# Side-chain swaps in an antibody against a DUF1801 protein

An aspartate sits among hydrophobic and basic side chains on a helix of our target, a DUF1801 domain-containing protein from Bacteroidota. The binder is an antibody Fv, numbered sequentially along each chain. All structures and binding effects here are computed, not measured.

Target: MLRVEERIMVDVLRQIIAGNIPNTFKEKISYNVPLFYGRKGLCIIWPSTVPRGGIKKEVLLGFWYGNKLKDVDHHLTHGTNKQIFYKIFYTPEEIDEKAIVKLLKEAVSLDNAAR

Starting antibody: VH: EVQLVQSGAEVKKPGESLKISCKGSGYLFTYFYIGWVRQMPGKGLEWMGIINIRNSNTRYSPSFQGQVTISADKSITTAYLQWSSLKASDTAMYYCARAYGKGDNILMDLWGQGTLVTVSS VL: DIVMTQTPLSSPVTLGQPASISCRSSQSLLGSDGYQKLSWLQQRPGQPPRLLIYEGSHRFSGVPDRFSGSGAGTDFTLKISRVEAEDVGVYYCMQYFQIPHTFGGGTKVEIK

Structure prediction before any mutation:
């Protein structure tokens, strides 16, 4: 069951991402969650209501190649994942738009370099 | 800590203009609505209208359409409720609230402290 | 406009006893997403309204579990399992199914 705060977080994150990536990037549903991609995967939003996320009251924002981002302010973590680095949000107020936009610009730049 | 801080109490005469404010902090202001609710002395709650902060679109209750103006200034994370010519019947407590949703289904989840407006000769 | 009718108007309750408040809407509040577009607010004396319950039955963050909401369609109930002194105030139902949003007339909960 998705709390209203989790719905808010998913929608706010989707809007931040969509508003800050070039038109050459697309959104699709993969694993029953939103995935954004260019040539390769860019980022994914995993809400607690979707199975296999292993989370109850939180929303995960993952960067598909987070291991290659500079992330100089250390916003992302990774647990045991060697590739996908992520941030977990428990409330809409934890969403730092400037930090996310900075990471998105890095990720877009990385995807462009692979072209 | 999400906060909606409203401007202070007002004492006005009929015919005067007034603009009261609601400043949001601690959240991404432009991704939410701000709604306004009137409570006349000793009475219940009345929905006045909402503004979509991102695009400035406003929707009013028919009872308040043309009677007040709802607006916002994103740069200072502030919403406003404004009268061009106050009446004694405008004497009431006015609340702002943060709201979220899609279409008409817009939930008010956090409320400001209220602004008391008194209009008397 | 959707008319919201609350009963009772006043609910004097002995401390520690349950309270039950009814709200009826003039039309169904079931949204296209399958959620009831009905909320319950608490207004303590001298304070702004506070969201307790949304979507008919979901407690908002920080709301004690002695508050519960139930109902669907046009008939909704707010229950307080054991009334505490801090629960004194006026309770409102509010539909957010369609604009203009509308409130019930309020129910005053007080200690007798």
């Amino acid at each position: 069951m998705l709390r209203v705060e989790e719905r808010i977080m998913v929608d706010v994150l989707r809007q931040i991402i969509a508003g800050n990536i070039p038109n050459t990037f697309k959104e699709k549903i993969s694993y029953n969650v939103p995935l954004f991609y260019g040539r390769k995967g860019l980022c994914i939003i995993w809400p607690s209501t979707v199975p296999r996320g292993g989370i109850k009251k939180e929303v995960l924002l993952g960067f598909w190649y987070g291991n290659k981002l500079k992330d100089v302010d250390h916003h992302l973590t990774h647990g045991t994942n060697k590739q996908i680095f992520y941030k977990i949000f428990y409330t809409p107020e934890e969403i730092d738009e400037k930090a996310i936009v900075k990471l998105l610009k890095e990720a877009v730049s990385l995807d462009n370099a692979a072209r | 800590e999400v906060q909606l801080v409203q401007s202070g109490a007002e004492v006005k005469k009929p015919g005067e203009s007034l603009k009261i404010s609601c400043k949001g902090s601690g959240y991404l202001f432009t991704y939410f609505y701000i709604g306004w609710v009137r409570q006349m002395p000793g009475k219940g709650l009345e929905w006045m209208g909402i503004i979509n902060i991102r695009n400035s679109n406003t929707r009013y209750s028919p009872s308040f359409q043309g009677q007040v103006t709802i607006s916002a200034d994103k740069s200072i994370t502030t919403a406003y409720l404004q009268w061009s010519s106050l009446k004694a019947s405008d004497t009431a407590m006015y609340y702002c609230a943060r709201a979220y949703g899609k279409g008409d289904n817009i939930l008010m989840d956090l409320w400001g402290q209220g602004t008391l407006v008194t209009v008397s000769s | 406009d959707i008319v919201m009718t609350q009963t009772p108007l006043s609910s004097p309750v002995t401390l520690g006893q349950p309270a039950s408040i009814s709200c009826r809407s003039s039309q169904s509040l079931l949204g296209s997403d399958g959620y009831q577009k009905l909320s319950w607010l608490q207004q303590r004396p001298g304070q702004p309204p506070r969201l307790l319950i949304y979507e008919g039955s979901h407690r908002f963050s920080g709301v004690p579990d002695r508050f519960s909401g139930s109902g669907a369609g046009t008939d909704f109930t707010l229950k307080i399992s054991r009334v505490e002194a801090e629960d004194v105030g006026v309770y409102y139902c509010m539909q957010y199914f369609q604009i203009p949003h509308t409130f019930g007339g309020g129910t005053k909960v007080e200690i007798k």

That aspartate is target D11. Each step modifies the working design, the best variant so far.

## Step 1: light-chain Y54->M/E55->D/S61->Y

Y54 packs against target V4 and hydrogen-bonds to its backbone, E55 pairs with target R7, and S61 grazes target E5. These swaps are predicted to leave a much weaker binder, and are dropped. No reliable pose emerges. Losing the hydroxyl and shortening the acid may both cost contacts.

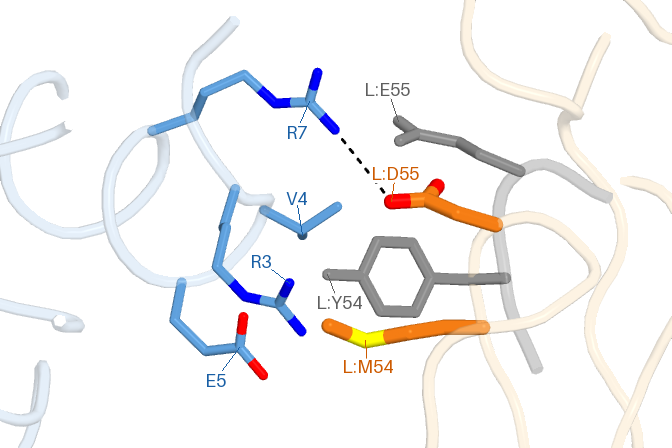
Light-chain Y54->M/E55->D, with old side chains gray, new ones orange, and target R3, V4, E5 and R7 blue. The close-ups each come from a single predicted structure, whose polar contacts are dashed; a bond that most other predictions lack is treated as absent in the text.

## Step 2: light-chain H58->Y

H58 rests against target M1. The variant's modelled interaction keeps about the same strength, so histidine stays. Tyrosine only brushes M1, while heavy-chain Y100 gains contact with target R7. Close packing at position 58 seems dispensable.

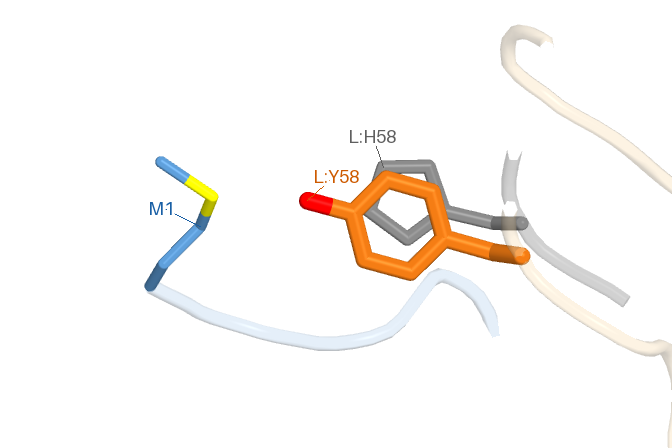
Light-chain H58->Y beside target M1.

## Step 3: heavy-chain N52->K, light-chain H58->Y/F97->V

Of these, only H58 steadily touches the target, at M1. The predicted effect is neutral, and nothing is kept. Y58 again skims M1, and the other two make no steady contact. Heavy-chain K102 loses its salt bridge to target D11, suggesting that this pair contributes little.

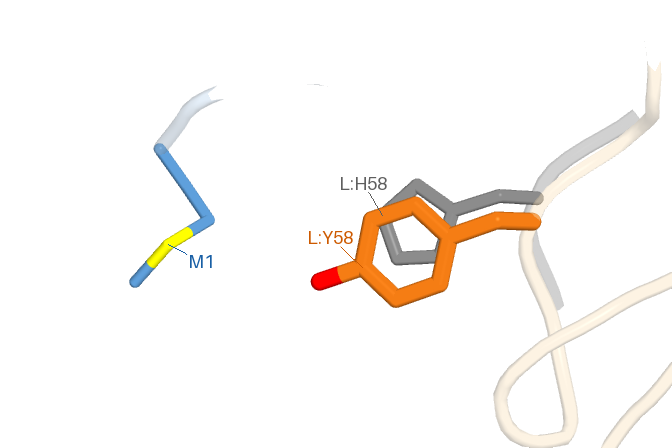
Light-chain H58->Y near target M1.

## Step 4: heavy-chain R98->S

R98 forms a salt bridge with target E93. Swapping in serine is expected to weaken binding greatly, so arginine stays. The antibody cannot be placed confidently, plausibly because a short, neutral side chain cannot replace that charge pair.

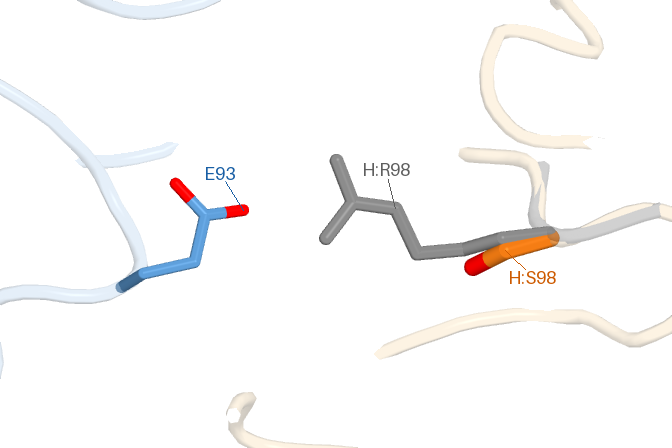
Heavy-chain R98->S near target E93, overlaid on the working design's pose.

## Step 5: heavy-chain R54->K/K102->Y, light-chain H58->Y

R54 grazes target Q15, K102 pairs with target D11, and H58 meets target M1. The computed interaction loses much of its strength, and the set is discarded. With no dependable pose, contacts cannot explain the loss or assign it to one swap.

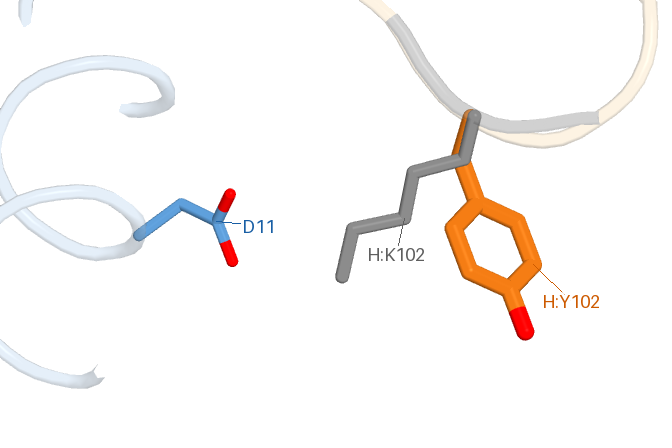
Heavy-chain K102->Y near target D11, overlaid on the working design's pose.

## Step 6: light-chain S61->P

S61 lightly touches target E5. The prediction for proline is neutral, so serine remains. Proline packs against E5, while heavy-chain K102 loses its bridge to target D11. These changes may be minor or may cancel.

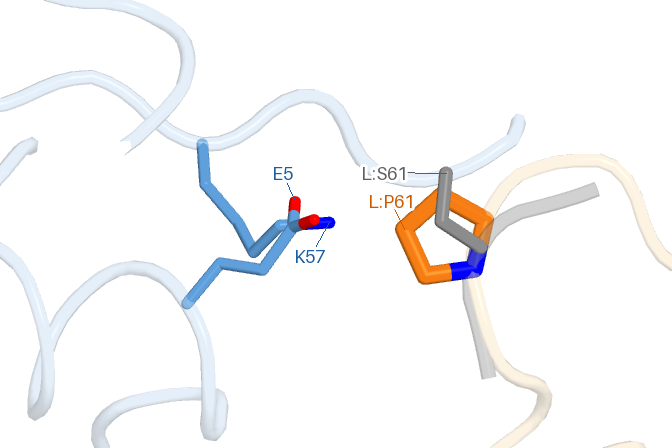
Light-chain S61->P with target E5 and K57.

## Step 7: heavy-chain Y31->V/F32->T, light-chain H58->M

Y31 lies against target V12, Q15, I16 and E97, hydrogen-bonding to E97. F32 covers target I8, and H58 meets target M1. The swaps leave a far weaker predicted binder and are dropped. No pose is reliable, perhaps because small side chains cannot cover the helix as the two heavy-chain rings do.

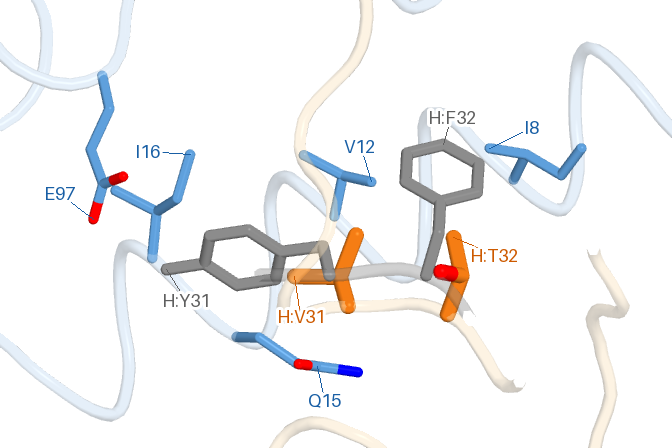
Heavy-chain Y31->V/F32->T with target I8, V12, Q15, I16 and E97.

## Step 8: heavy-chain T30->K/R54->M, light-chain Y35->R

T30 has no steady contact, R54 grazes target Q15, and Y35 grazes target R7. The modelled interaction gains strength, and all three swaps enter the working design.

K30 forms a salt bridge with target E97, and M54 still brushes Q15. R35 packs against target M1 and R7, despite sharing R7's charge. The bridge and added packing are plausible contributors, but neither is isolated.

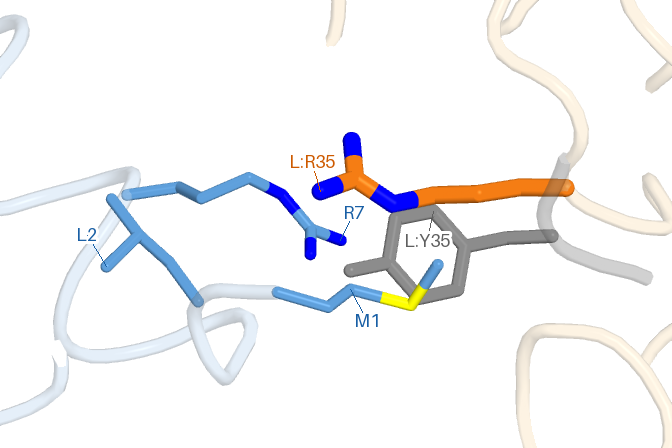
Light-chain Y35->R with target M1, L2 and R7.

## Step 9: heavy-chain D109->L

D109 just reaches target I8. The prediction for leucine is strongly favorable, and it is carried forward.

Leucine also only grazes I8, and heavy-chain Y100 loses a hydrogen bond to the backbone of target R7, so contacts do not explain the gain. One possibility is that removing a charge beside a hydrophobic surface lowers the cost of shedding water.

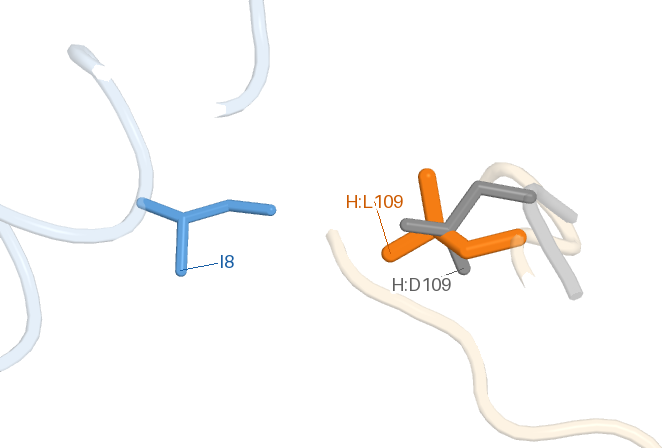
Heavy-chain D109->L beside target I8.

## Step 10: heavy-chain K102->Y/G103->D, light-chain I99->T

K102 bridges to target D11 but lies near the like-charged target R14. G103 and I99 make no steady contact. Predicted binding holds roughly level, and the working design stands.

Y102 packs against D11, while the other two remain unengaged. Packing and reduced repulsion may offset the lost bridge. Tyrosine is tolerated here, which cautions against blaming it alone for step 5.

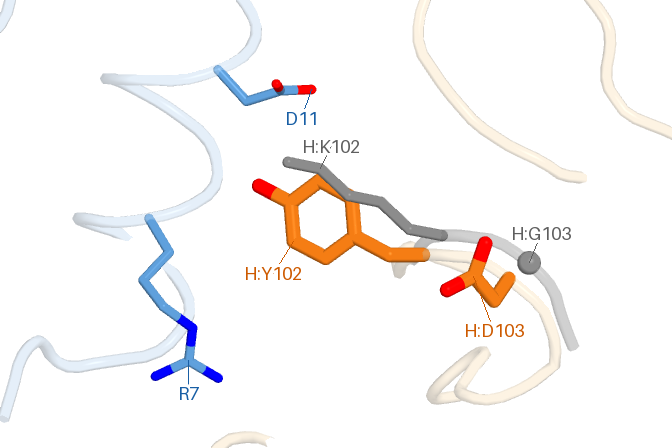
Heavy-chain K102->Y/G103->D with target R7 and D11.

## Step 11: heavy-chain Y31->R/Y100->R, light-chain S61->R

Y31 covers target V12, Q15, I16 and E97, Y100 covers target I8 and D11, and S61 skims target E5. Swapping in three arginines is predicted to weaken binding sharply, so none is kept. No trustworthy pose results. Charged groups probably suit the helix's hydrophobic face poorly.

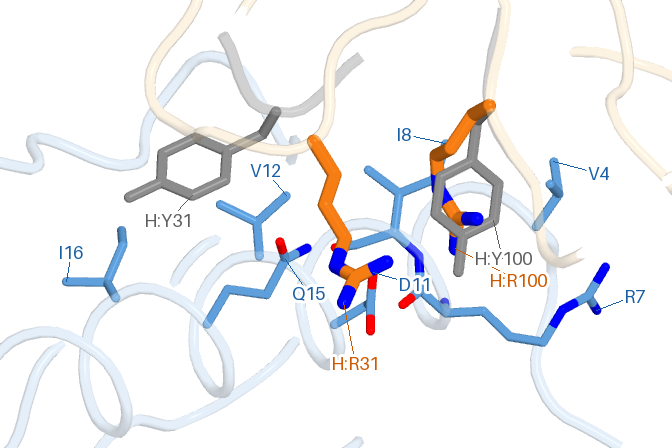
Heavy-chain Y31->R/Y100->R overlaid on the working design's pose, with target V4, R7, I8, D11, V12, Q15 and I16.

## Step 12: heavy-chain Y33->N/N52->D/Y100->W

Y33 and N52 lack steady contacts, while Y100 lies against target I8 and D11. The computed interaction strengthens, and this variant becomes the working design.

W100 spans target V4, R7, I8 and D11 and hydrogen-bonds to D11. N33 and D52 make no steady contact. The larger ring and its NH donor offer a likely explanation, although tryptophan is not tested alone.

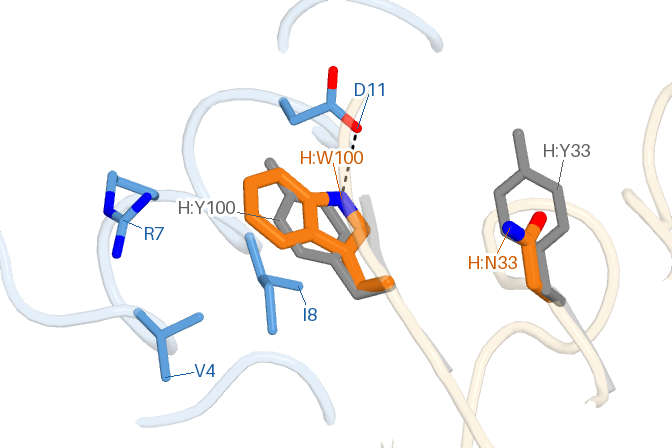
Heavy-chain Y33->N/Y100->W with target V4, R7, I8 and D11.

## Step 13: heavy-chain Y27->L/Y31->W, light-chain S61->E

Y27 grazes target E93, Y31 combines helix packing with a hydrogen bond to target E97, and S61 brushes target E5. The prediction is strongly unfavorable, and the swaps are dropped.

W31 keeps target V12, Q15 and I16 but loses E97. L27 meets target D96, and E61 pairs with target R3 while approaching the like-charged E5. Elsewhere, heavy-chain L28 trades target E97 for P92, and heavy-chain W100 and K102 lose their polar bonds to target D11. A bulkier ring without tyrosine's hydroxyl may help shift the whole interface.

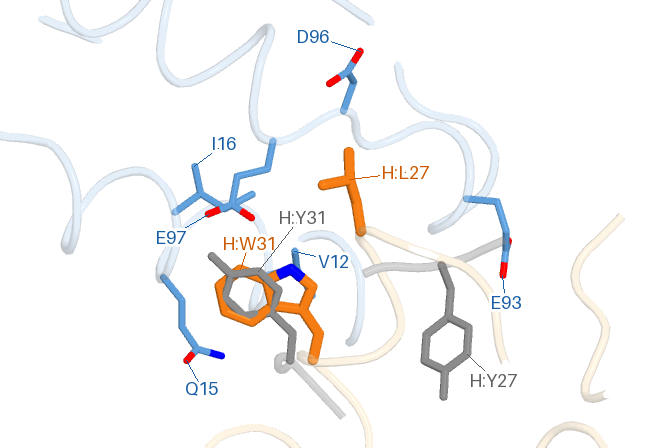
Heavy-chain Y27->L/Y31->W with target V12, Q15, I16, E93, D96 and E97.

## Step 14: heavy-chain D52->Q, light-chain K37->I/F60->Y

Only F60 has steady contacts, with target V4 and E5. The swaps are expected to leave an equally good binder and are not adopted. Y60 keeps both contacts and the others gain none, so the added hydroxyl seems to matter little.

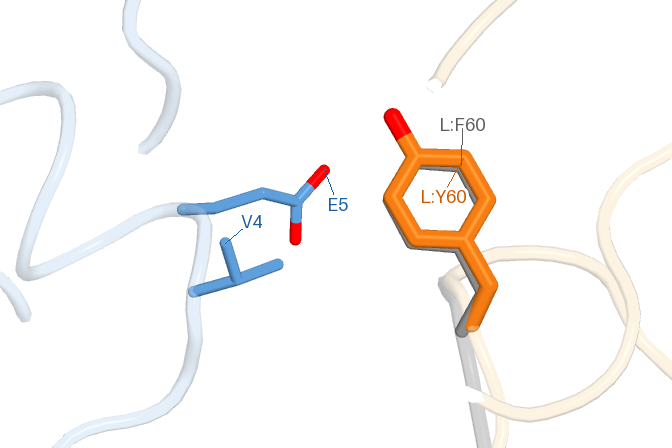
Light-chain F60->Y with target V4 and E5.

## Step 15: heavy-chain G26->P/W100->L/L109->V

G26 grazes target E93, W100 covers target V4, R7, I8 and D11, and L109 brushes V4 and I8. The modelled interaction loses a great deal of strength, so the working design stands. No convincing pose remains. Leucine lacks tryptophan's broad face and hydrogen-bond donor, though proline's rigidity or valine's shorter reach could also contribute.

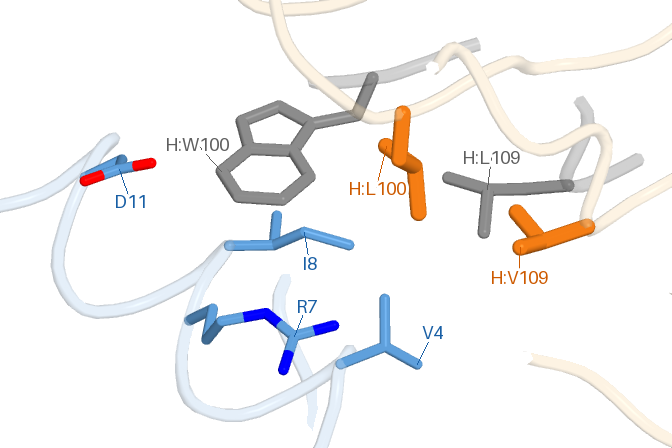
Heavy-chain W100->L/L109->V with target V4, R7, I8 and D11.

## Step 16: light-chain F60->M

F60 sits against target V4 and E5. The computed effect of methionine is neutral, so phenylalanine stays. M60 only skims V4, while heavy-chain F32 gains packing against target V12, which may compensate.

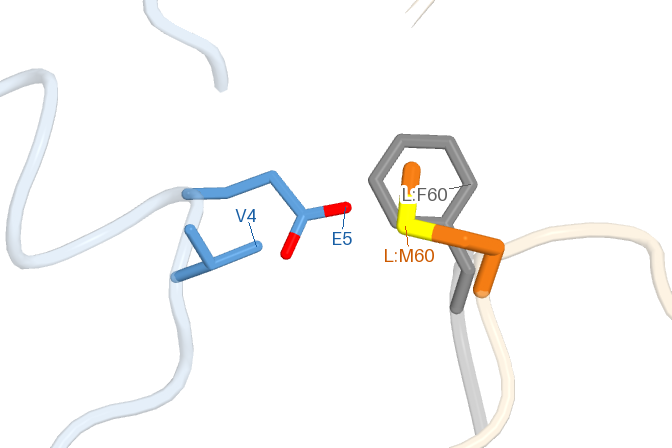
Light-chain F60->M with target V4 and E5.

## What this target wants from a binder

The best design combines the swaps of steps 8, 9 and 12. It has a confidently modelled interface and is predicted to bind far better than the start.

Final antibody: VH: EVQLVQSGAEVKKPGESLKISCKGSGYLFKYFNIGWVRQMPGKGLEWMGIIDIMNSNTRYSPSFQGQVTISADKSITTAYLQWSSLKASDTAMYYCARAWGKGDNILMLLWGQGTLVTVSS VL: DIVMTQTPLSSPVTLGQPASISCRSSQSLLGSDGRQKLSWLQQRPGQPPRLLIYEGSHRFSGVPDRFSGSGAGTDFTLKISRVEAEDVGVYYCMQYFQIPHTFGGGTKVEIK

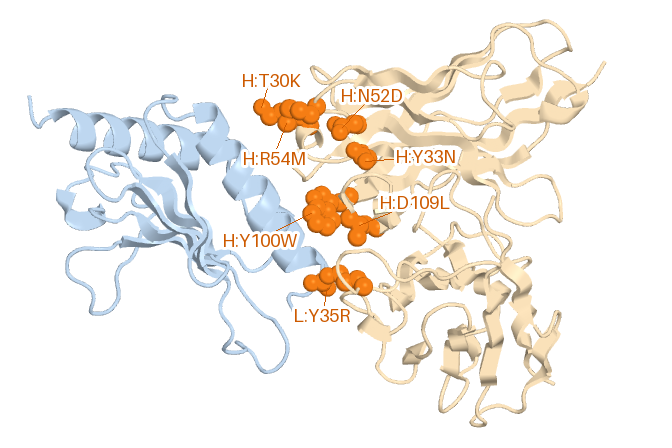
The final complex, with the target pale blue, the antibody pale orange and side chains differing from the start as orange spheres.

The predictions favor aromatic cover of the target helix, with heavy-chain W100 over V4, R7, I8 and D11, heavy-chain F32 on I8, and heavy-chain Y31 across V12, Q15 and I16, hydrogen-bonding to E97. Near target I8, they clearly prefer leucine to aspartate at heavy-chain 109.

Around this core, they favor basic heavy-chain R98 and K30 opposite target E93 and E97. Light-chain Y54 donates a hydrogen bond to the backbone of target V4, acidic light-chain E55 pairs with target R7, and light-chain R35 packs against target M1 and R7. Light-chain 58 and 60 appear more forgiving, as does the heavy-chain K102 bridge.

They disfavor serine at heavy-chain 98. Judging from combined swaps only, they also disfavor small or charged residues at heavy-chain 31 and 100, tryptophan at heavy-chain 31, and disturbing light-chain Y54 and E55 together.